A lone tyrosine, set in a loop between a glycine and an alanine, marked one surface of the nucleoside-triphosphatase GS429_07850 from Natrialbaceae. Around it lay small side chains, acidic groups and several arginines. The binder, a 66-residue minibinder with two helices, began without a reliably modelled position on this target.

Target sequence: MTATSNALVTGPPGSGKTTALERSIERLREDGYAVGGLSCPERRRNGERVGFEIVDVASGDRAVMAHVDYDQGPRVGSYRVDVSAVDRLSRRALSTATDAVDCLVIDEIAPMQLESDRFVRETRRALESATPVLAAIKHGSTDGFCEAVRNRADTELFAVEPGTRDALPGTLAAWVESRFRSQSR

Starting binder sequence: DEIERLRYRMRLLIEAIERVLRRMRRLEERGELTGEERAQLRDRIRHLLRSFASAYREYRAARRRQ

In silico complex, binder last:
């Protein structure tokens, strides 16, 4: 079957990927859809970014994923990653919750998250499922998993650009909704 | 924490059922709920209920192991 079940959003840092996904989640929830998945917001101290969290979108449960003050774990940029936190939230949000949600959002498939083999495994499983997935993927990433995701036949790519940025939340929400407007024809 | 995991899953499944029921009510109130849409949403509820029953059986089994 050639029907797409996954939408991938790319763009440089600060381009609006996270905002687009957040607004898409809000619209889908207003329309009665259950949305789960993972988001990874910045953690700031006194206006400075000191790390990242990982958040179960369905429940709001969260943990610190990476922090400048961590002295153990794999290093990504100036942060060390708490792989066990990524493992735990990935299993919860992408496996345990899957059949209880209409759509999964994954923000973002990026080097920190890729330090977790569990995240990779659960993300692959989610992309292979019938559940619609909206994912952000790091612009320009050459990681083999990121390339594999971009090249999936069931996946449509949406680049965030200045000219399309404001329309993208509506486009993504409509794309998800069209998965459920199964055609009686 | 197996028990806590199963409680989390059951809660989400109940919330999903409630969302489908709310959507059905909205469509019916607007005169937009066709027989086909009603059947599709009922099938979705049936699927969610089967998932809940499965989670509940696992929950009961986990309780017995304590």
């Amino acid at each position: 079957m050639t029907a797409t079940s996954n939408a991938l959003v790319t763009g440089p840092p600060g381009s609006g990927k996270t905002t687009a996904l957040e607004r898409s989640i809000e619209r889908l929830r207003e329309d009665g859809y259950a949305v789960g998945g993972l988001s990874c917001p910045e953690r700031r101290r006194n206006g400075e970014r000191v790390g990242f969290e990982i958040v179960d979108v369905a429940s709001g449960d969260r943990a610190v994923m990476a922090h400048v003050d961590y002295d153990q774990g794999p290093r990504v940029g100036s942060y060390r990653v708490d792989v066990s936190a990524v493992d735990r939230l990935s299993r919860r949000a992408l496996s345990t919750a899957t059949d209880a949600v209409d759509c999964l959002v994954i923000d973002e498939i990026a080097p920190m998250q890729l330090e977790s083999d569990r995240f990779v495994r659960e993300t692959r499983r989610a992309l292979e499922s019938a559940t619609p997935v909206l994912a952000a993927i790091k612009h320009g990433s050459t990681d083999g998993f990121c390339e594999a995701v971009r090249n999936r036949a069931d996946t449509e790519l949406f680049a965030v650009e200045p000219g399309t940025r404001d329309a993208l939340p509506g486009t993504l929400a409509a794309w998800v909704e069209s998965r459920f407007r199964s055609q009686s024809r | 924490d197996e028990i806590e995991r199963l409680r989390y899953r059951m809660r989400l499944l109940i919330e999903a059922i409630e969302r489908v029921l709310r959507r059905m009510r909205r469509l019916e109130e607007r005169g937009e709920l066709t027989g086909e849409e009603r059947a599709q949403l009922r099938d979705r509820i049936r699927h969610l209920l089967r998932s809940f029953a499965s989670a509940y059986r696992e929950y009961r089994a986990a309780r017995r192991r304590q």

All structures and binding effects here were computed estimates that only experiments could confirm. Each candidate carried replacements in the binder and was compared with the reference, the best design up to that point.

## Candidate 1

On a first computed look, Tyr8→Glu, Arg19→Trp and Arg23→Leu in helix 1, with Glu36→His in helix 2, seemed to hurt binding. Neither design docked convincingly, so contacts offered no explanation.

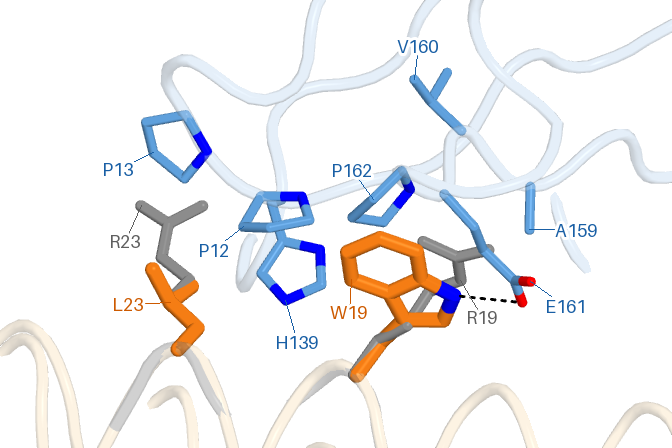
Arg19→Trp and Arg23→Leu near target Pro12, His139 and Glu161, with the old binder overlaid on the new pose, old side chains gray, new ones orange and target residues blue. Here and below, any dashes link polar atoms that lie close in one sampled model; the text follows the consensus of the predictions, so the two can differ.

## Candidate 2

With Ala16→Ser and Arg19→Ala in helix 1, predicted target engagement improved greatly. A defined pose emerged, in which Ser16 hydrogen-bonded to the backbone of target Ala100 and Ala19 rested against target Tyr33. Removing the long arginine may have let the helix approach closely enough for the short serine to reach. Both replacements entered the reference.

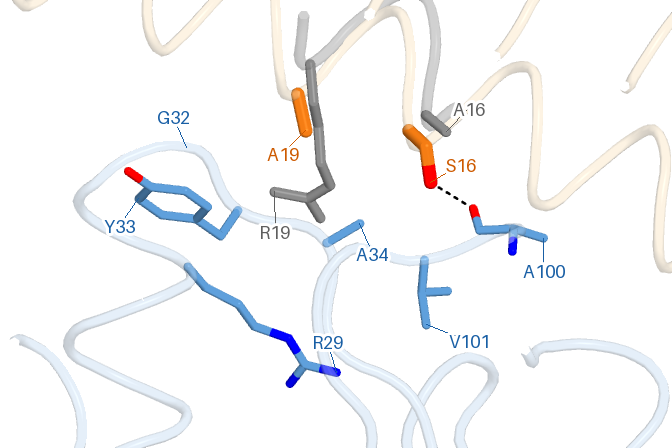
Ala16→Ser and Arg19→Ala beside target Tyr33, Ala34 and Ala100.

## Candidate 3

For Val20→Leu, Arg23→Glu, Glu37→Leu and Gln40→Leu, computed affinity declined sharply. No dependable pose remained. Arg23 had lain against target Gly32 and Tyr33, hydrogen-bonded to the Gly32 backbone and paired with target Asp102, which would repel a glutamate. The other three positions had only grazed the target, making charge reversal the likeliest cause.

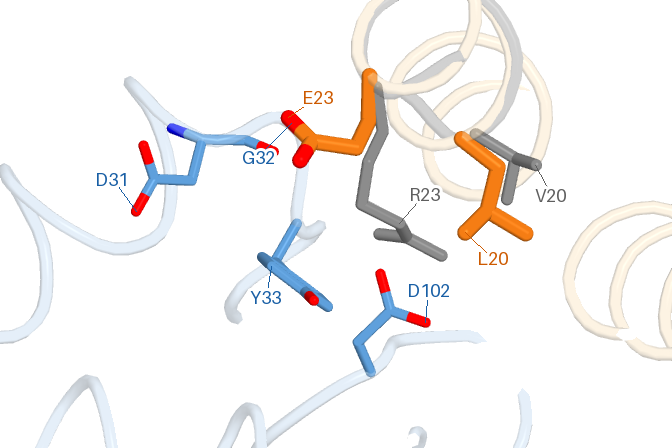
Val20→Leu and Arg23→Glu overlaid on the earlier pose, near target Gly32, Tyr33 and Asp102.

## Candidate 4

Arg46→Ala and Arg60→Lys left the binder with about the same predicted potency. Neither helix 2 position made lasting target contact before or after, and the reference stood.

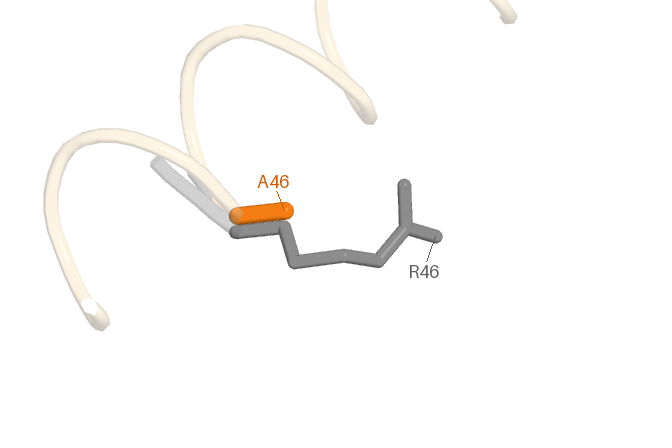
Arg46→Ala, with no target residue close enough to draw.

## Candidate 5

Arg22→Lys, in helix 1, appeared to help modelled binding. The arginine had no stable partner, whereas lysine hydrogen-bonded to the backbone of target Arg29 and lay against target Glu30 and Gly32. Its compact amino group perhaps fitted this helix end better.

Binder Ala19 also reached target Ala34, binder Arg30 took over from Arg26 in pairing with target Asp31, and binder Arg23 lost its backbone hydrogen bond. Lys22 joined the reference.

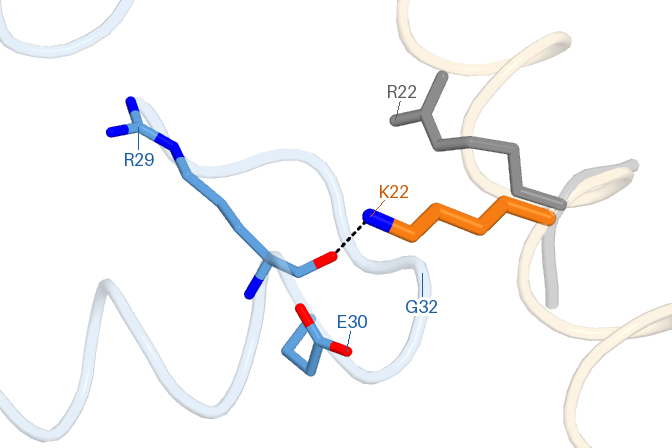
Arg22→Lys beside target Arg29, Glu30 and Gly32.

## Candidate 6

Under Lys22→Pro and Arg30→Asn, predicted engagement was greatly reduced. The pose became uncertain, with Lys22's contacts and the salt bridge to target Asp31 removed. Proline lacks a backbone hydrogen-bond donor and may also have distorted helix 1.

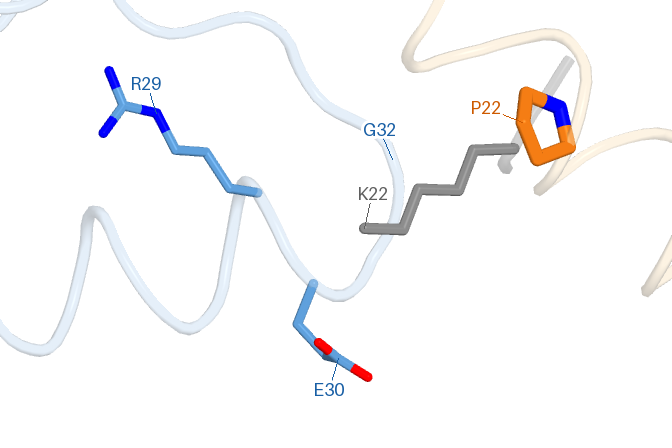
Lys22→Pro overlaid on the earlier pose, near target Arg29, Glu30 and Gly32.

## Candidate 7

The computed affinity of the Lys22→Asp and Leu48→Tyr candidate fell far below the reference. In helix 2, Tyr48 added packing against target Ala100 and Val101 and hydrogen bonds to Val101 and Asp102. However, Asp22 kept none of the lysine's contacts, binder Ala19 left target Tyr33 and Ala34, and binder Arg9 lost its bridge to target Asp99. An acid probably suited the acidic helix end poorly, though the tyrosine's bulk could also have displaced helix 1.

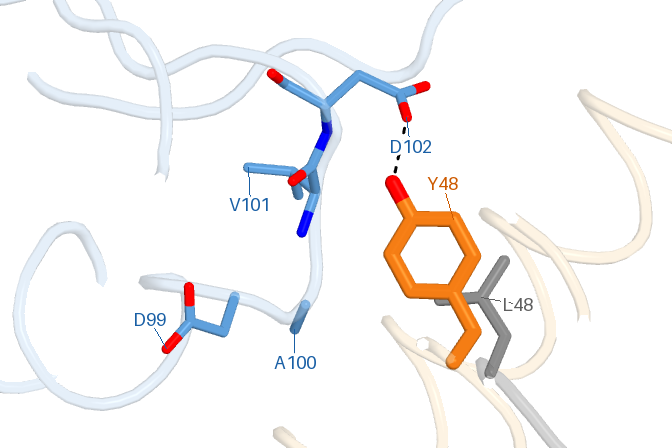
Leu48→Tyr beside target Ala100, Val101 and Asp102.

## Candidate 8

Arg11→Trp, Arg23→Trp, Glu37→Gln and Arg44→Lys rendered the binder far less potent in prediction. Trp11 found target Ala58 and Ser59, but the pose shifted. Position 23 exchanged target Tyr33 for Asp31, Gln37 lost the bridge to target Arg181, and Lys44 kept target Asp102 while losing the Val101 backbone. Binder Ala19 and Lys22 also lost contacts, suggesting that the large rings had unseated helix 1.

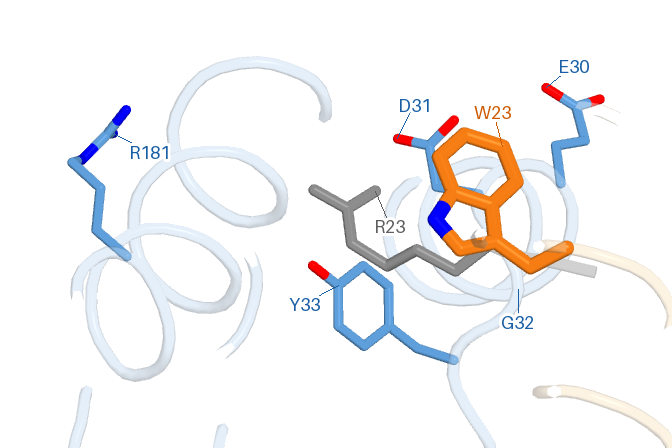
Arg23→Trp beside target Asp31, Gly32 and Tyr33.

## Candidate 9

Arg11→Glu, Arg26→Tyr, Leu27→Phe and Glu37→Tyr seemed neutral for computed binding and were not retained. Glu11 removed a like-charge encounter with target Arg92, while Tyr26 gave up a hydrogen bond to the target's Glu30 backbone. Tyr37 traded a salt bridge for packing against target Arg181, which position 27 still only brushed. Gains and losses may have cancelled.

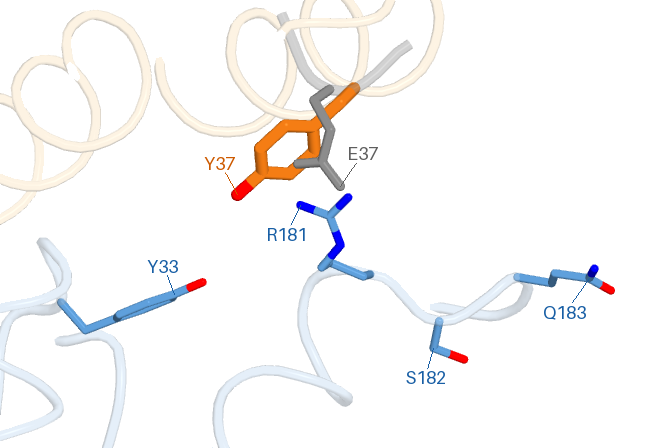
Glu37→Tyr near target Tyr33 and Arg181.

## Candidate 10

With Glu4→Asp, Arg9→Glu, Lys22→Glu and Arg26→Lys, predicted engagement dropped steeply. No reliable pose was found. Arg9 had hydrogen-bonded to the target's Thr96 backbone and paired with Asp99, while Lys22 had lain beside target Glu30. Both reversals thus aimed acid at acid, probably mattering more than the two conservative replacements.

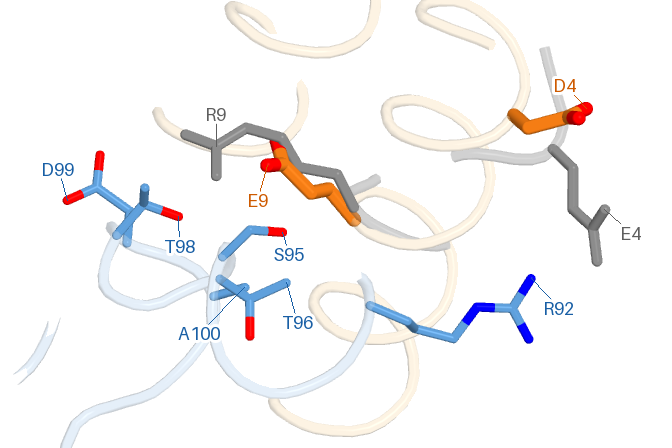
Glu4→Asp and Arg9→Glu near target Arg92, Thr96 and Asp99.

## Candidate 11

For Tyr8→Leu, modelled affinity declined. Tyrosine had packed against target Asp56, Arg92 and Thr96 and hydrogen-bonded to Asp56. Leucine kept only Arg92 and Thr96, and neighbouring binder Arg9 lost its bridge to target Asp99. This helix 1 position apparently benefited from the ring's reach and its hydroxyl.

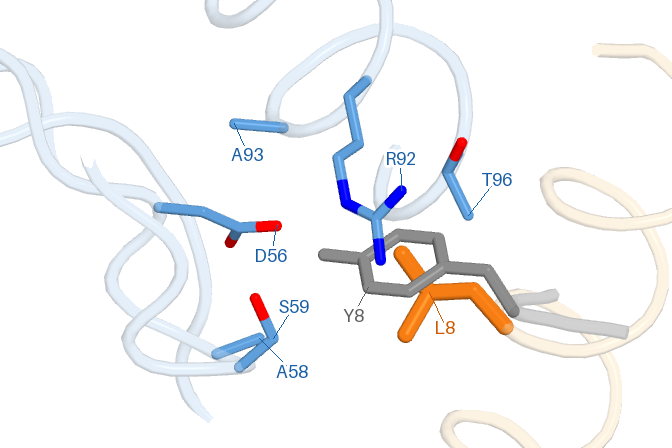
Tyr8→Leu beside target Asp56, Arg92 and Thr96.

## Candidate 12

Arg5→Asp, Leu12→Ile, His47→Phe and Ser54→Glu raised the binder's predicted potency. Arg5 had sat near the like charge of target Arg91, whereas Asp5 formed salt bridges with both Arg91 and Arg92. Position 12 moved from target Ala97 and Ala100 to Ala58, Phe47 gained packing against target Asp99, and Glu54 had no lasting partner.

Binder Tyr8 widened its contacts, though Ala19 left target Tyr33. Turning repulsion into attraction was a plausible contributor, but no replacement was tested alone. All four entered the reference.

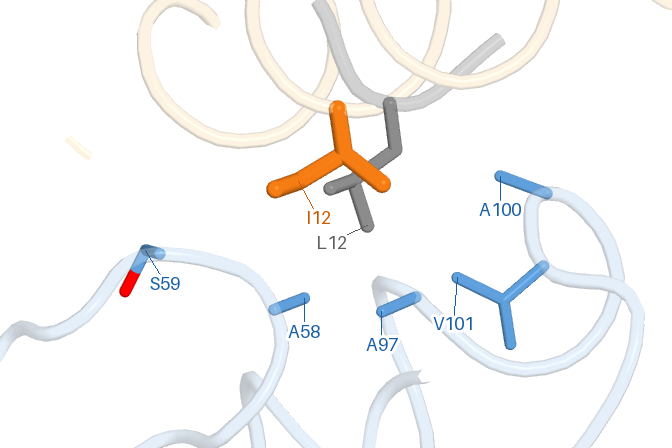
Leu12→Ile among target Ala58, Ala97 and Ala100.

## Candidate 13

Asp1→Ser, Ile14→Thr, Glu37→Ala and Asp43→Asn appeared to leave modelled binding about level, and were not kept. Only Glu37 had held a substantial contact, its salt bridge to target Arg181, which therefore looked dispensable.

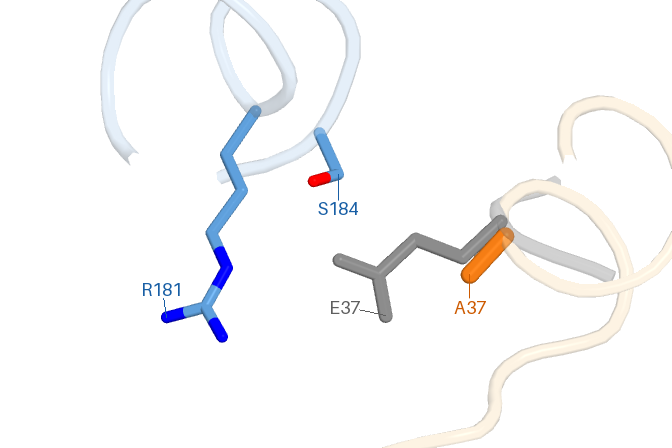
Glu37→Ala near target Arg181 and Ser184.

## Candidate 14

After Glu4→Ala and Ser16→Asn, computed engagement was much reduced. Ala4 lost the bridge to target Arg92. In a shifted pose, Asn16 abandoned target Ala100 and hydrogen-bonded to target Arg29 and the Val35 and Ala58 backbones. Binder Asp5 lost both salt bridges, and Tyr8 its bond to target Asp56. The new bonds seemingly came at the expense of the arrangement along helix 1.

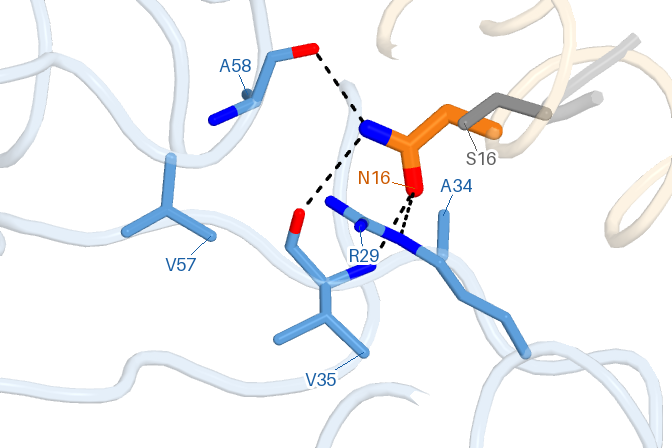
Ser16→Asn near target Arg29, Val35 and Ala58, with the old binder overlaid on the new pose.

## Candidate 15

With Gln40→Ile, predicted affinity was on par with the reference, which was kept. The helix 2 glutamine had merely skimmed target Phe180, and isoleucine found no hydrophobic contact there.

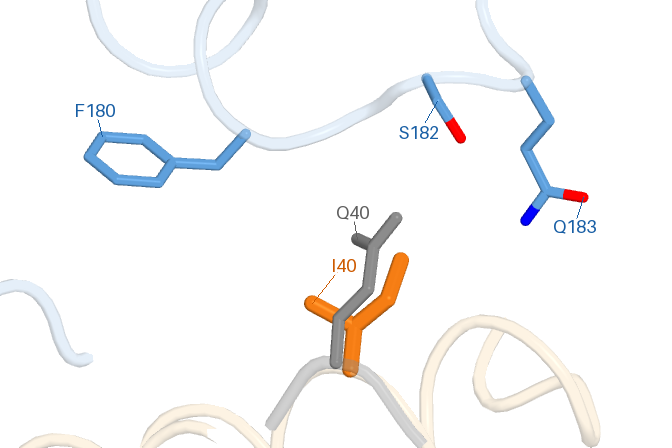
Gln40→Ile near target Phe180 and Gln183.

## Candidate 16

Glu15→Ile, Ser16→Tyr, Arg23→His and Thr34→Trp made the binder much less potent in the model. Tyr16 spread across target Ala34, Ala58, Ala100 and Val101 but lost the serine's hydrogen bond. His23 traded target Tyr33 and Asp102 for Glu30 and Asp31, while positions 15 and 34 touched little or nothing. The pose shifted and binder Tyr8 lost contacts, possibly because the ring at 16 wedged the helix away.

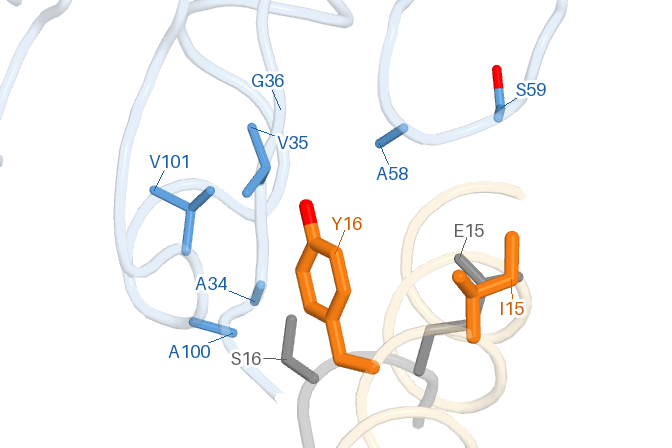
Glu15→Ile and Ser16→Tyr near target Ala34, Ala58, Ala100 and Val101.

## Candidate 17

Arg42→Asn seemed to make little difference to predicted binding and was not adopted. Neither side chain at this helix 2 position held a target contact.

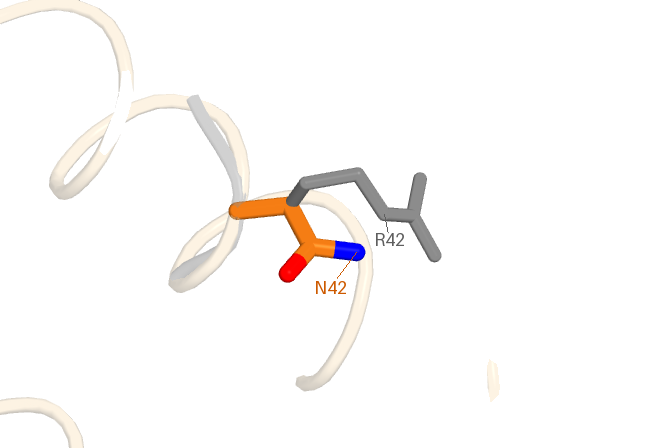
Arg42→Asn, with no target residue within drawing range.

## The resulting design and its target

Candidate 12 was the best overall, with a confidently modelled interface and far better predicted binding than the start. It carried Arg5→Asp, Leu12→Ile, Ala16→Ser, Arg19→Ala, Arg22→Lys, His47→Phe and Ser54→Glu.

Final binder sequence: DEIEDLRYRMRILIESIEAVLKRMRRLEERGELTGEERAQLRDRIRFLLRSFAEAYREYRAARRRQ

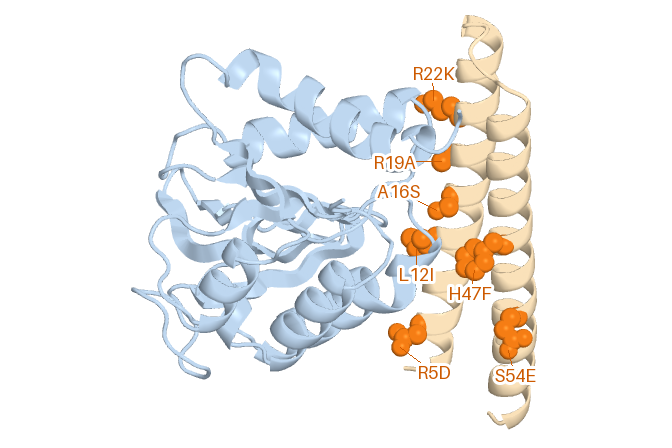
The whole final complex, with the target pale blue, the binder pale orange and side chains differing from the start as orange spheres.

The predictions favored an interface carried mainly by helix 1, with small residues at its centre: Ser16 bonding to the target's Ala100 backbone and Ala19 against target Ala34. Binder Ile12 and Leu13 covered target Ala58 and Ala100, and Tyr8 reached target Asp56.

Around this centre they favored matching charges: acids at binder positions 4 and 5 for target Arg91 and Arg92, Arg9 for target Asp99, Lys22 by target Glu30, Arg30 for target Asp31, and Arg23 and Arg44 for target Asp102. In helix 2, Phe47 and Leu48 added packing, while positions 37, 40, 42 and 46 tolerated change.

They disfavored leucine at 8 and, on evidence from combined replacements, larger side chains at 16 or 19, acids at 9, 22 or 23, and proline within helix 1. Extra contacts from a larger residue did not pay in these models when the rest of the interface was disturbed.